The target is the transcriptional regulatory protein CitT from Halalkalibacterium halodurans.

Target sequence: MTKLYKVLIIEDDFRVAQIQEQMVNDHPYFHVISTCRTGGEALDYLSEKAAALDLILLDVYIPDVKGLELLWAIREKFRDVDIMMVTAAKEVDTVQEALRGGIIDYLLKPVQKEVLHQRLDAYVQKRELFGERRQVSQEELDQLRQVQVRVQVGETPLPKGIDRLTLEKVVNALEEAETQGLTAMEGARLIGASRSTVRRYFEYLIHTKKAKAEVNYGDVGRPERRYFLC

Starting nanobody, numbered sequentially along the chain: EVQLVESGGGLVQPGGSLTLSCAASGFTFSRYALAWYRQAPGKKRELVAGNTSGGRTYYADSVKGRFTISRDNAKNSVYLQMNSLRAEDTAVYYCARFGPQDWTRDFDYWGQGTLVTVSS

In silico complex, binder last:
């Protein structure tokens, strides 16, 4: 079973933080557990909770931080947390300095959901390749480059039987249904898949805490299970 | 149809307290960020407090420590507790809904507003 990765977002703009949170939470293997608005808040949070985190999405432009000083502070004190830059900062010197800081990726805003998910997939593949191993071979290290390339082209680490394109269609259908939700039958009609296929995707979303289900009784007394995004 | 209805505004003395409420309907409340904005006469509308869909809170520096945003998903309501009110808090306060959206779209629904006047 693939681990659920826990994410901290460091972003001072409420609207941008909401967008990033939604994009991350739409990924089956990732969940945002907090957001921080300033460097001070981020360092305070990390001093208490760093062991519970896997990944930080870090913006360069944070009100109480000069340049990449927050990145360096995190690297000095919290070495086990991975960092992905998500920022409008595109100056070559800034990008080069960040890359020297051992970040896992550098994404320029605006980031499309599909691009972010591809980079998160690459992260999952890398983490799963290491697993609980104590040592690696040169061949395994070389595979990390190949994994990043293939995963970025959509070779995703989703569970067997879950396809990313179909998952996106299911999520979009639930989004459009809003407060009405969908039954497996209604989802099947919208997506053009079998009822059992759509139910499998809905149940997957429930297990990853991205959806919920409710049982409704109709006039004829036959219960139906309706699905809603969380 | 999406509805956001603010209530709880009024006249209050400096140092006083007031609780604003916003009743929401017509959308999956738990999936959206909710926020309070305010607009004083002759000024731009500004963020006062926000609550992301994941439950995180944001505050403008001018109200931090004095105002508290909260939401009740069972009642589809978001609240703003305003303490230690000052004359500069006088404004029309708006409830707003944001998301789910991509980078290219502004957030998209506002209530009609409720007036808060702070004067001695």
């Amino acid at each position: 079973m693939t681990k659920l990765y826990k994410v901290l977002i460091i972003e001072d703009d409420f609207r941008v933080a909401q967008i990033q949170e939604q994009m991350v939470n739409d990924h089956p293997y990732f969940h945002v557990i907090s957001t921080c608005r300033t460097g001070g808040e981020a360092l305070d949070y990390l001093s208490e909770k760093a062991a519970a985190l896997d990944l930080i999405l870090l913006d360069v432009y944070i009100p109480d931080v000069k340049g990449l000083e927050l990145l360096w502070a995190i690297r000095e004190k919290f070495r086990d947390v991975d960092i992905m830059m998500v920022t409008a900062a595109k100056e070559v010197d800034t990008v080069q300095e960040a890359l020297r800081g051992g970040i896992i990726d550098y994404l320029l805003k605006p980031v499309q959901k599909e691009v972010l998910h591809q980079r998160l997939d690459a992260y999952v593949q890398k983490r799963e390749l290491f697993g609980e191993r104590r040592q690696v071979s040169q061949e395994e290290l070389d595979q990390l480059r190949q994994v990043q390339v293939r995963v970025q082209v959509g070779e995703t680490p989703l569970p067997k039987g879950i396809d990313r394109l179909t998952l996106e269609k299911v999520v979009n259908a639930l989004e459009e249904a809003e407060t009405q939700g969908l039954t497996a039958m209604e989802g099947a009609r919208l997506i053009g898949a079998s009822r059992s296929t759509v139910r499998r995707y809905f149940e997957y979303l429930i297990h990853t805490k991205k959806a919920k289900a409710e049982v409704n009784y109709g006039d004829v007394g036959r219960p139906e299970r309706r699905y809603f995004l969380c | 149809e999406v509805q956001l209805v603010e209530s709880g505004g009024g006249l209050v003395q400096p140092g006083g307290s007031l609780t604003l409420s916003c009743a929401a309907s017509g959308f999956t409340f738990s999936r959206y960020a909710l926020a309070w904005y305010r607009q004083a006469p002759g000024k731009k509308r500004e963020l006062v407090a926000g609550n992301t869909s994941g439950g995180r809170t944001y505050y403008a520096d001018s109200v931090k420590g004095r105002f508290t945003i909260s939401r009740d998903n069972a009642k589809n309501s978001v609240y703003l507790q305003m303490n230690s009110l000052r004359a500069e808090d006088t404004a029309v306060y708006y409830c707003a809904r944001f998301g789910p959206q991509d980078w290219t779209r502004d957030f998209d629904y506002w209530g009609q507003g409720t007036l808060v006047t702070v004067s001695s």

All structures and binding outcomes described here are computed predictions for the target–binder complex, not measurements.

## Variant 1: position 101

The first edit changes glutamine 101 to methionine in the binder's CDR3, where the glutamine makes no lasting contact with CitT. Computed binding goes down, and the starting design remains the incumbent. The variant cannot be placed reliably on the target, so its contacts offer no explanation.

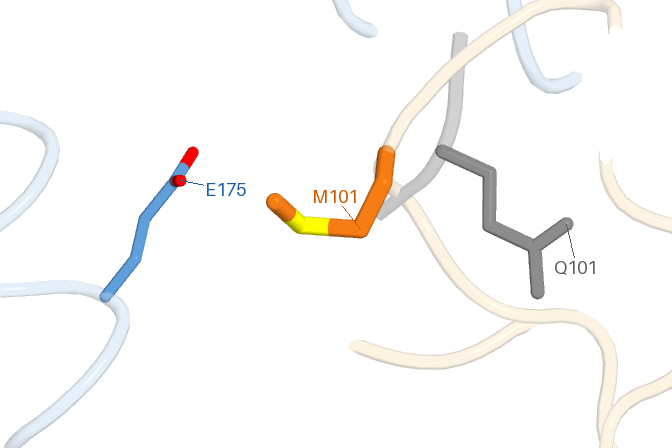
Glutamine 101 to methionine, with the old side chain in gray, the new one in orange and target Glu175 in blue. Only one of the repeated predictions is pictured each time, with dashes for its possible hydrogen bonds; only those that persist from model to model count as bonds in the text.

## Variant 2: positions 32 and 101

This variant combines tyrosine 32 to lysine in CDR1 with glutamine 101 to phenylalanine. Neither original residue steadily touches the target. The pair underperforms badly in silico and is dropped. No dependable binding orientation emerges, and the loss cannot be assigned to either edit alone.

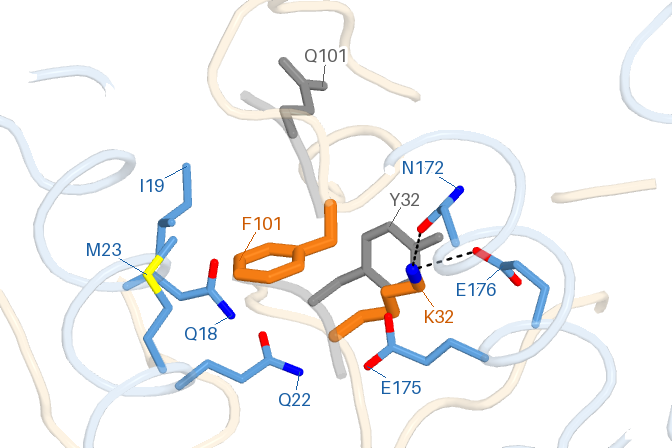
Tyrosine 32 to lysine and glutamine 101 to phenylalanine, with target residues including Gln18, Ile19, Gln22 and Met23.

## Variant 3: positions 51 and 101

Asparagine 51 to isoleucine in CDR2 accompanies glutamine 101 to tyrosine. Asn51 only grazes target Phe14, and Gln101 has no steady partner. The modelled interface improves, and both edits pass into the new incumbent.

Ile51 still only grazes Phe14, whereas Tyr101 lies against target Gln22, Met23 and Lys113 and hydrogen-bonds to Asp26. Elsewhere, binder Arg105 gains a salt bridge to target Asp13 and a backbone hydrogen bond to Arg15, while binder Ala35 and Tyr58 lose contacts. Tyrosine plausibly suits this helical surface by offering a ring for packing and a hydroxyl for the carboxylate, although its contribution is not separated from that of Ile51.

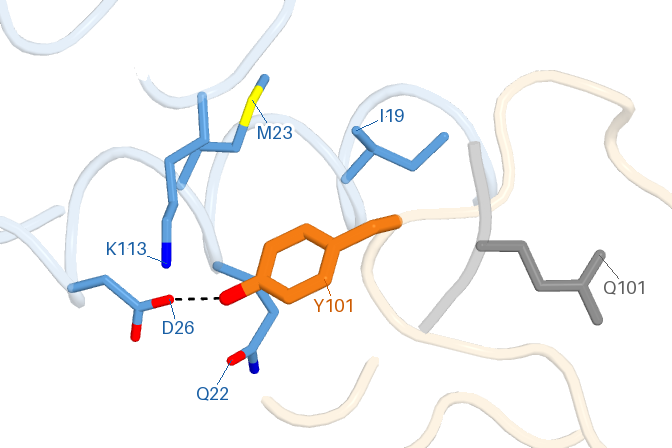
Glutamine 101 to tyrosine, with the old binder overlaid on the new pose and target Ile19, Gln22, Met23, Asp26 and Lys113.

## Variant 4: positions 51 and 53

The edits are isoleucine 51 to asparagine and serine 53 to leucine, both in CDR2. Ile51 brushes target Phe14, while Ser53 hydrogen-bonds to target Gln18 and Gln22. Computed binding falls sharply, leaving the incumbent in place. The model finds no convincing complex. Leucine lacks serine's hydroxyl and may crowd the two glutamines, but the reversion at position 51 could also contribute.

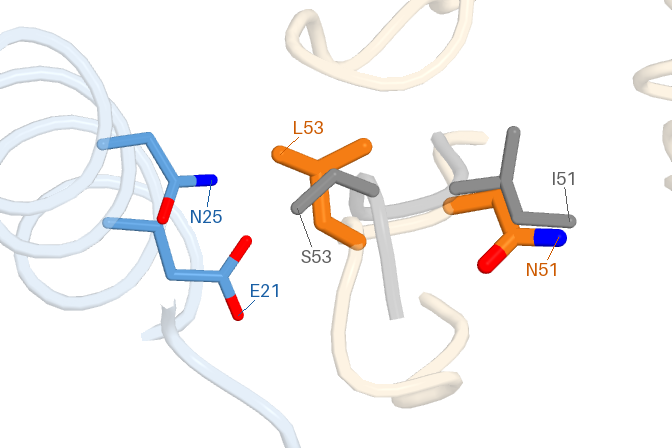
Isoleucine 51 to asparagine and serine 53 to leucine, with the old binder overlaid on the new pose and target Glu21 and Asn25.

## Variant 5: position 56

Arginine 56 to threonine alters a CDR2 residue that hydrogen-bonds to the backbone of target Ile33 and both bonds to and rests against Thr35. The variant outperforms the incumbent in silico and replaces it.

Thr56 keeps the packing against Thr35 and forms a hydrogen bond to target Glu21. That glutamate also gains packing from binder Thr52 and a backbone hydrogen bond from binder Gly54. A short hydroxyl-bearing side chain may let the loop settle more closely around it.

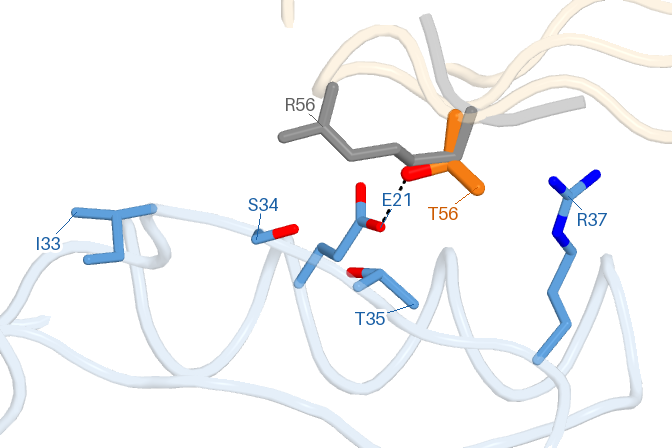
Arginine 56 to threonine, with target Glu21, Ile33, Ser34, Thr35 and Arg37.

## Variant 6: position 50

Glycine 50 to leucine adds a side chain at a CDR2 position in marginal contact with target Phe14. The edit is expected to hurt greatly and is not kept. With no reliable pose, the cause is uncertain, but there may be no room for leucine beside the target's aromatic ring.

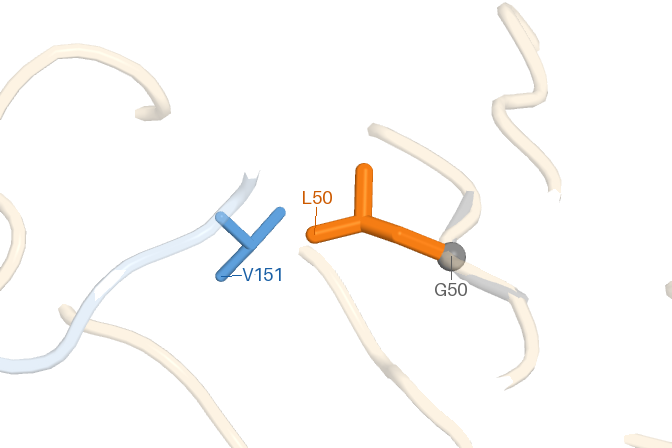
Glycine 50 to leucine, with the old binder overlaid on the new pose and target Val151.

## Variant 7: position 105

Arginine 105 to glutamate reverses a charge in CDR3. The arginine forms a salt bridge with target Asp13 and lies against the similarly charged Arg15, to which it also makes a backbone hydrogen bond. Computed binding is essentially unchanged, and the incumbent stays.

Glu105 retains the packing and backbone bond, and now pairs with Arg15 while sitting near the negative Asp13. Each charge thus meets both attraction and repulsion, which may explain the tie.

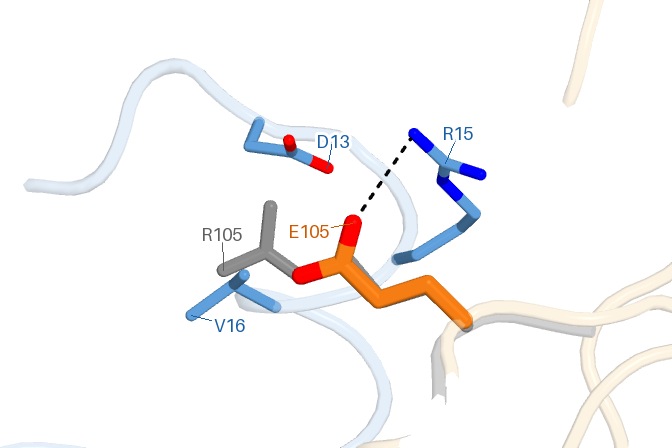
Arginine 105 to glutamate, with target Asp13, Arg15 and Val16.

## Variant 8: position 52

The next edit is threonine 52 to glycine in CDR2. The threonine touches target Phe14, Gln18 and Glu21 and hydrogen-bonds to the last of these. The modelled interface deteriorates severely, so Thr52 is retained. The variant has no well-defined placement, probably because glycine removes the side-chain contacts and loosens the loop.

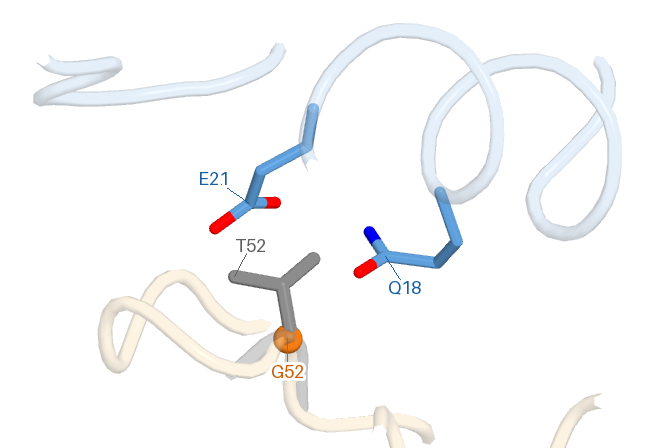
Threonine 52 to glycine, with the old binder overlaid on the new pose and target Gln18 and Glu21.

## Variant 9: position 58

Tyrosine 58 to lysine changes a CDR2 residue that packs against target Asp12, Asp13, Phe14 and Arg37 and hydrogen-bonds to the Glu11 backbone. In silico, the variant underperforms by a wide margin and is set aside. No trustworthy pose results. Despite the nearby acidic residues, lysine presumably cannot replace the ring's broad surface, and Arg37 may repel it.

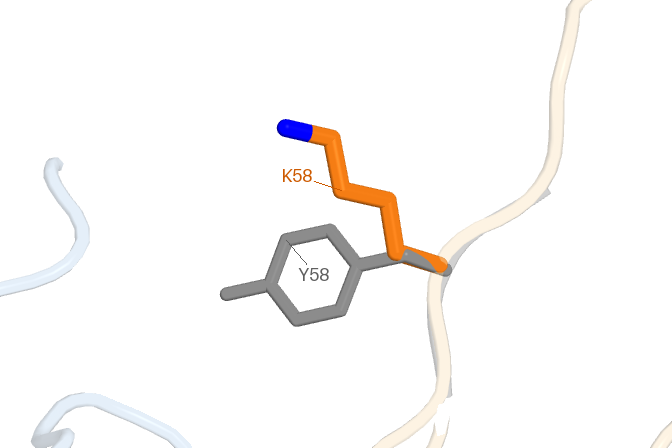
Tyrosine 58 to lysine, with the old binder overlaid on the new pose.

## Variant 10: position 105

Arginine 105 to isoleucine places a hydrophobic side chain where the arginine meets target Asp13 and Arg15. Predicted binding holds roughly level, and the incumbent is unchanged. Ile105 keeps the backbone bond and packing with Arg15, while binder Arg31, Gly54 and Tyr58 lose contacts. Relief from charge repulsion may approximately offset the lost salt bridge.

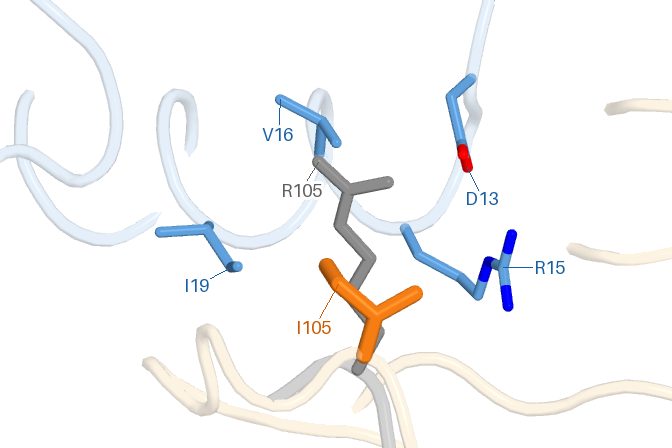
Arginine 105 to isoleucine, with target Asp13, Arg15, Val16 and Ile19.

## Variant 11: position 105

Arginine 105 to leucine puts an isomer of isoleucine at the same site, again replacing the residue that contacts target Asp13 and Arg15. Computed binding goes up, and this variant becomes the incumbent.

Leu105 preserves the backbone bond and packing with Arg15 and also reaches target Val16, although binder Tyr58 loses its contacts with target Glu11, Asp12 and Asp13. Leucine branches farther from the backbone than isoleucine, and the extra hydrophobic contact that this shape seems to allow is the likely advantage.

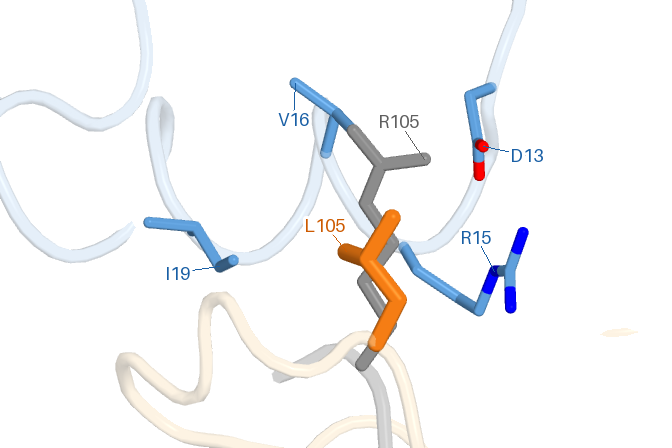
Arginine 105 to leucine, with target Asp13, Arg15, Val16 and Ile19.

## Variant 12: position 31

Arginine 31 to lysine exchanges basic residues in CDR1. The arginine makes a backbone hydrogen bond to target Gln18, rests on Gln22 and forms a salt bridge with Asp26, close to the positive Lys113. The modelled interface neither improves nor deteriorates appreciably, so Arg31 stays.

Lys31 keeps only the backbone bond. The arginine's side-chain contacts may therefore be worth little overall, or gains at binder Ala35 and Tyr58 may compensate.

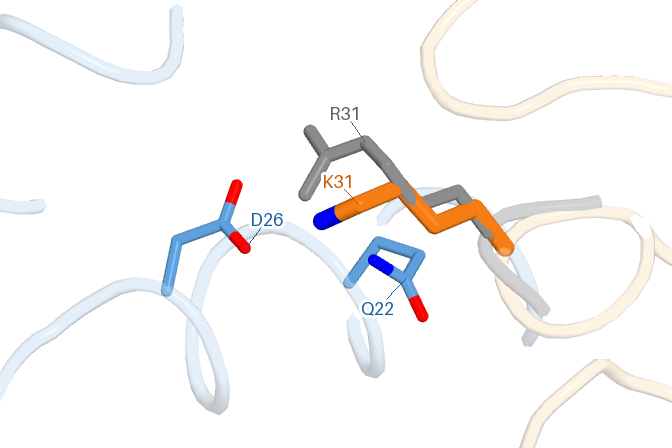
Arginine 31 to lysine, with target Gln22 and Asp26.

## Variant 13: position 105

Leucine 105 to glutamine introduces a polar amide where the leucine touches target Arg15 and Val16. Computed binding goes down slightly, and the incumbent keeps its leucine. Gln105 maintains the contacts with Arg15 but misses Val16, consistent with a modest benefit from packing against that valine.

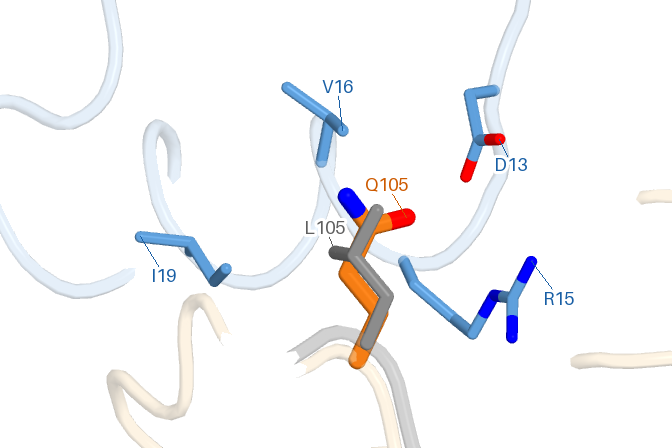
Leucine 105 to glutamine, with target Asp13, Arg15, Val16 and Ile19.

## Variant 14: position 34

Leucine 34 to aspartate changes a CDR1 residue that scarcely contacts target Phe14. This edit is expected to hurt substantially and is not carried forward.

Asp34 remains just as marginal to Phe14, but the binder shifts. Its Arg31, Thr52 and Ser53 lose contacts with target Gln18, Glu21 and Gln22, while its Thr28 and Phe29 meet target residues around Val171. Position 34 usually points into the nanobody core, so a buried charge may distort the support for the loops.

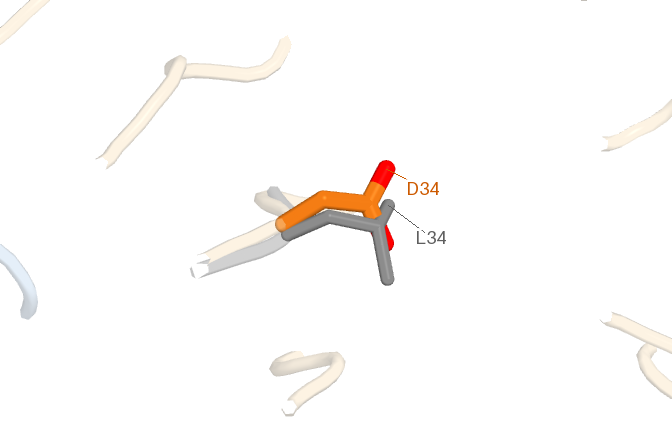
Leucine 34 to aspartate, with the old binder overlaid on the new pose.

## The resulting design

Variant 11 is the best overall. It carries asparagine 51 to isoleucine, arginine 56 to threonine, glutamine 101 to tyrosine and arginine 105 to leucine. It far outperforms the start in silico, and its interface is predicted with moderate confidence.

Final sequence: EVQLVESGGGLVQPGGSLTLSCAASGFTFSRYALAWYRQAPGKKRELVAGITSGGTTYYADSVKGRFTISRDNAKNSVYLQMNSLRAEDTAVYYCARFGPYDWTLDFDYWGQGTLVTVSS

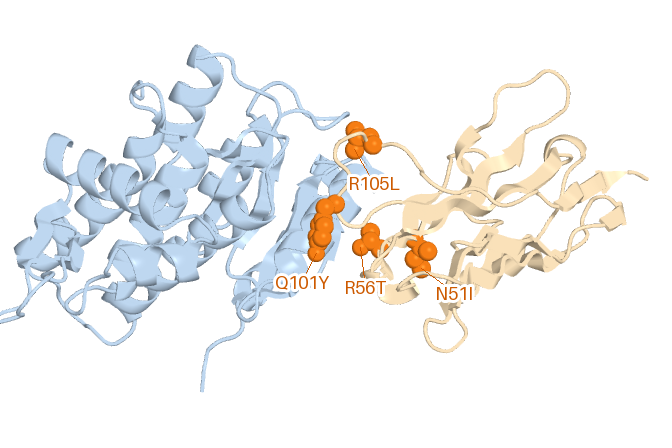
The whole final complex, with the target in pale blue, the binder in pale orange and side chains that differ from the start as orange spheres.

The predictions favor a binder that covers CitT's helical surface from Phe14 to Asp26. In CDR2, they favor small hydroxyl-bearing residues at positions 52, 53 and 56, facing target Gln18, Glu21 and Gln22, and an aromatic ring at 58 against target Phe14 and Arg37. In CDR3, they favor leucine at 105, reaching target Val16, and tyrosine at 101, bonding to target Asp26. The evidence for Ile51, Ser53 and Tyr101 comes only from paired edits. Binder Phe98, Trp103 and Phe107 supply further packing, with Trp103 reaching the target's Lys109–Val111 loop, although no variant tests them.

The predictions disfavor bulk at binder position 50, removal of the side chain at 52, lysine at 58 and a negative charge at 34. At 105, between oppositely charged target residues, they favor a well-fitting hydrophobic side chain over a charge of either sign.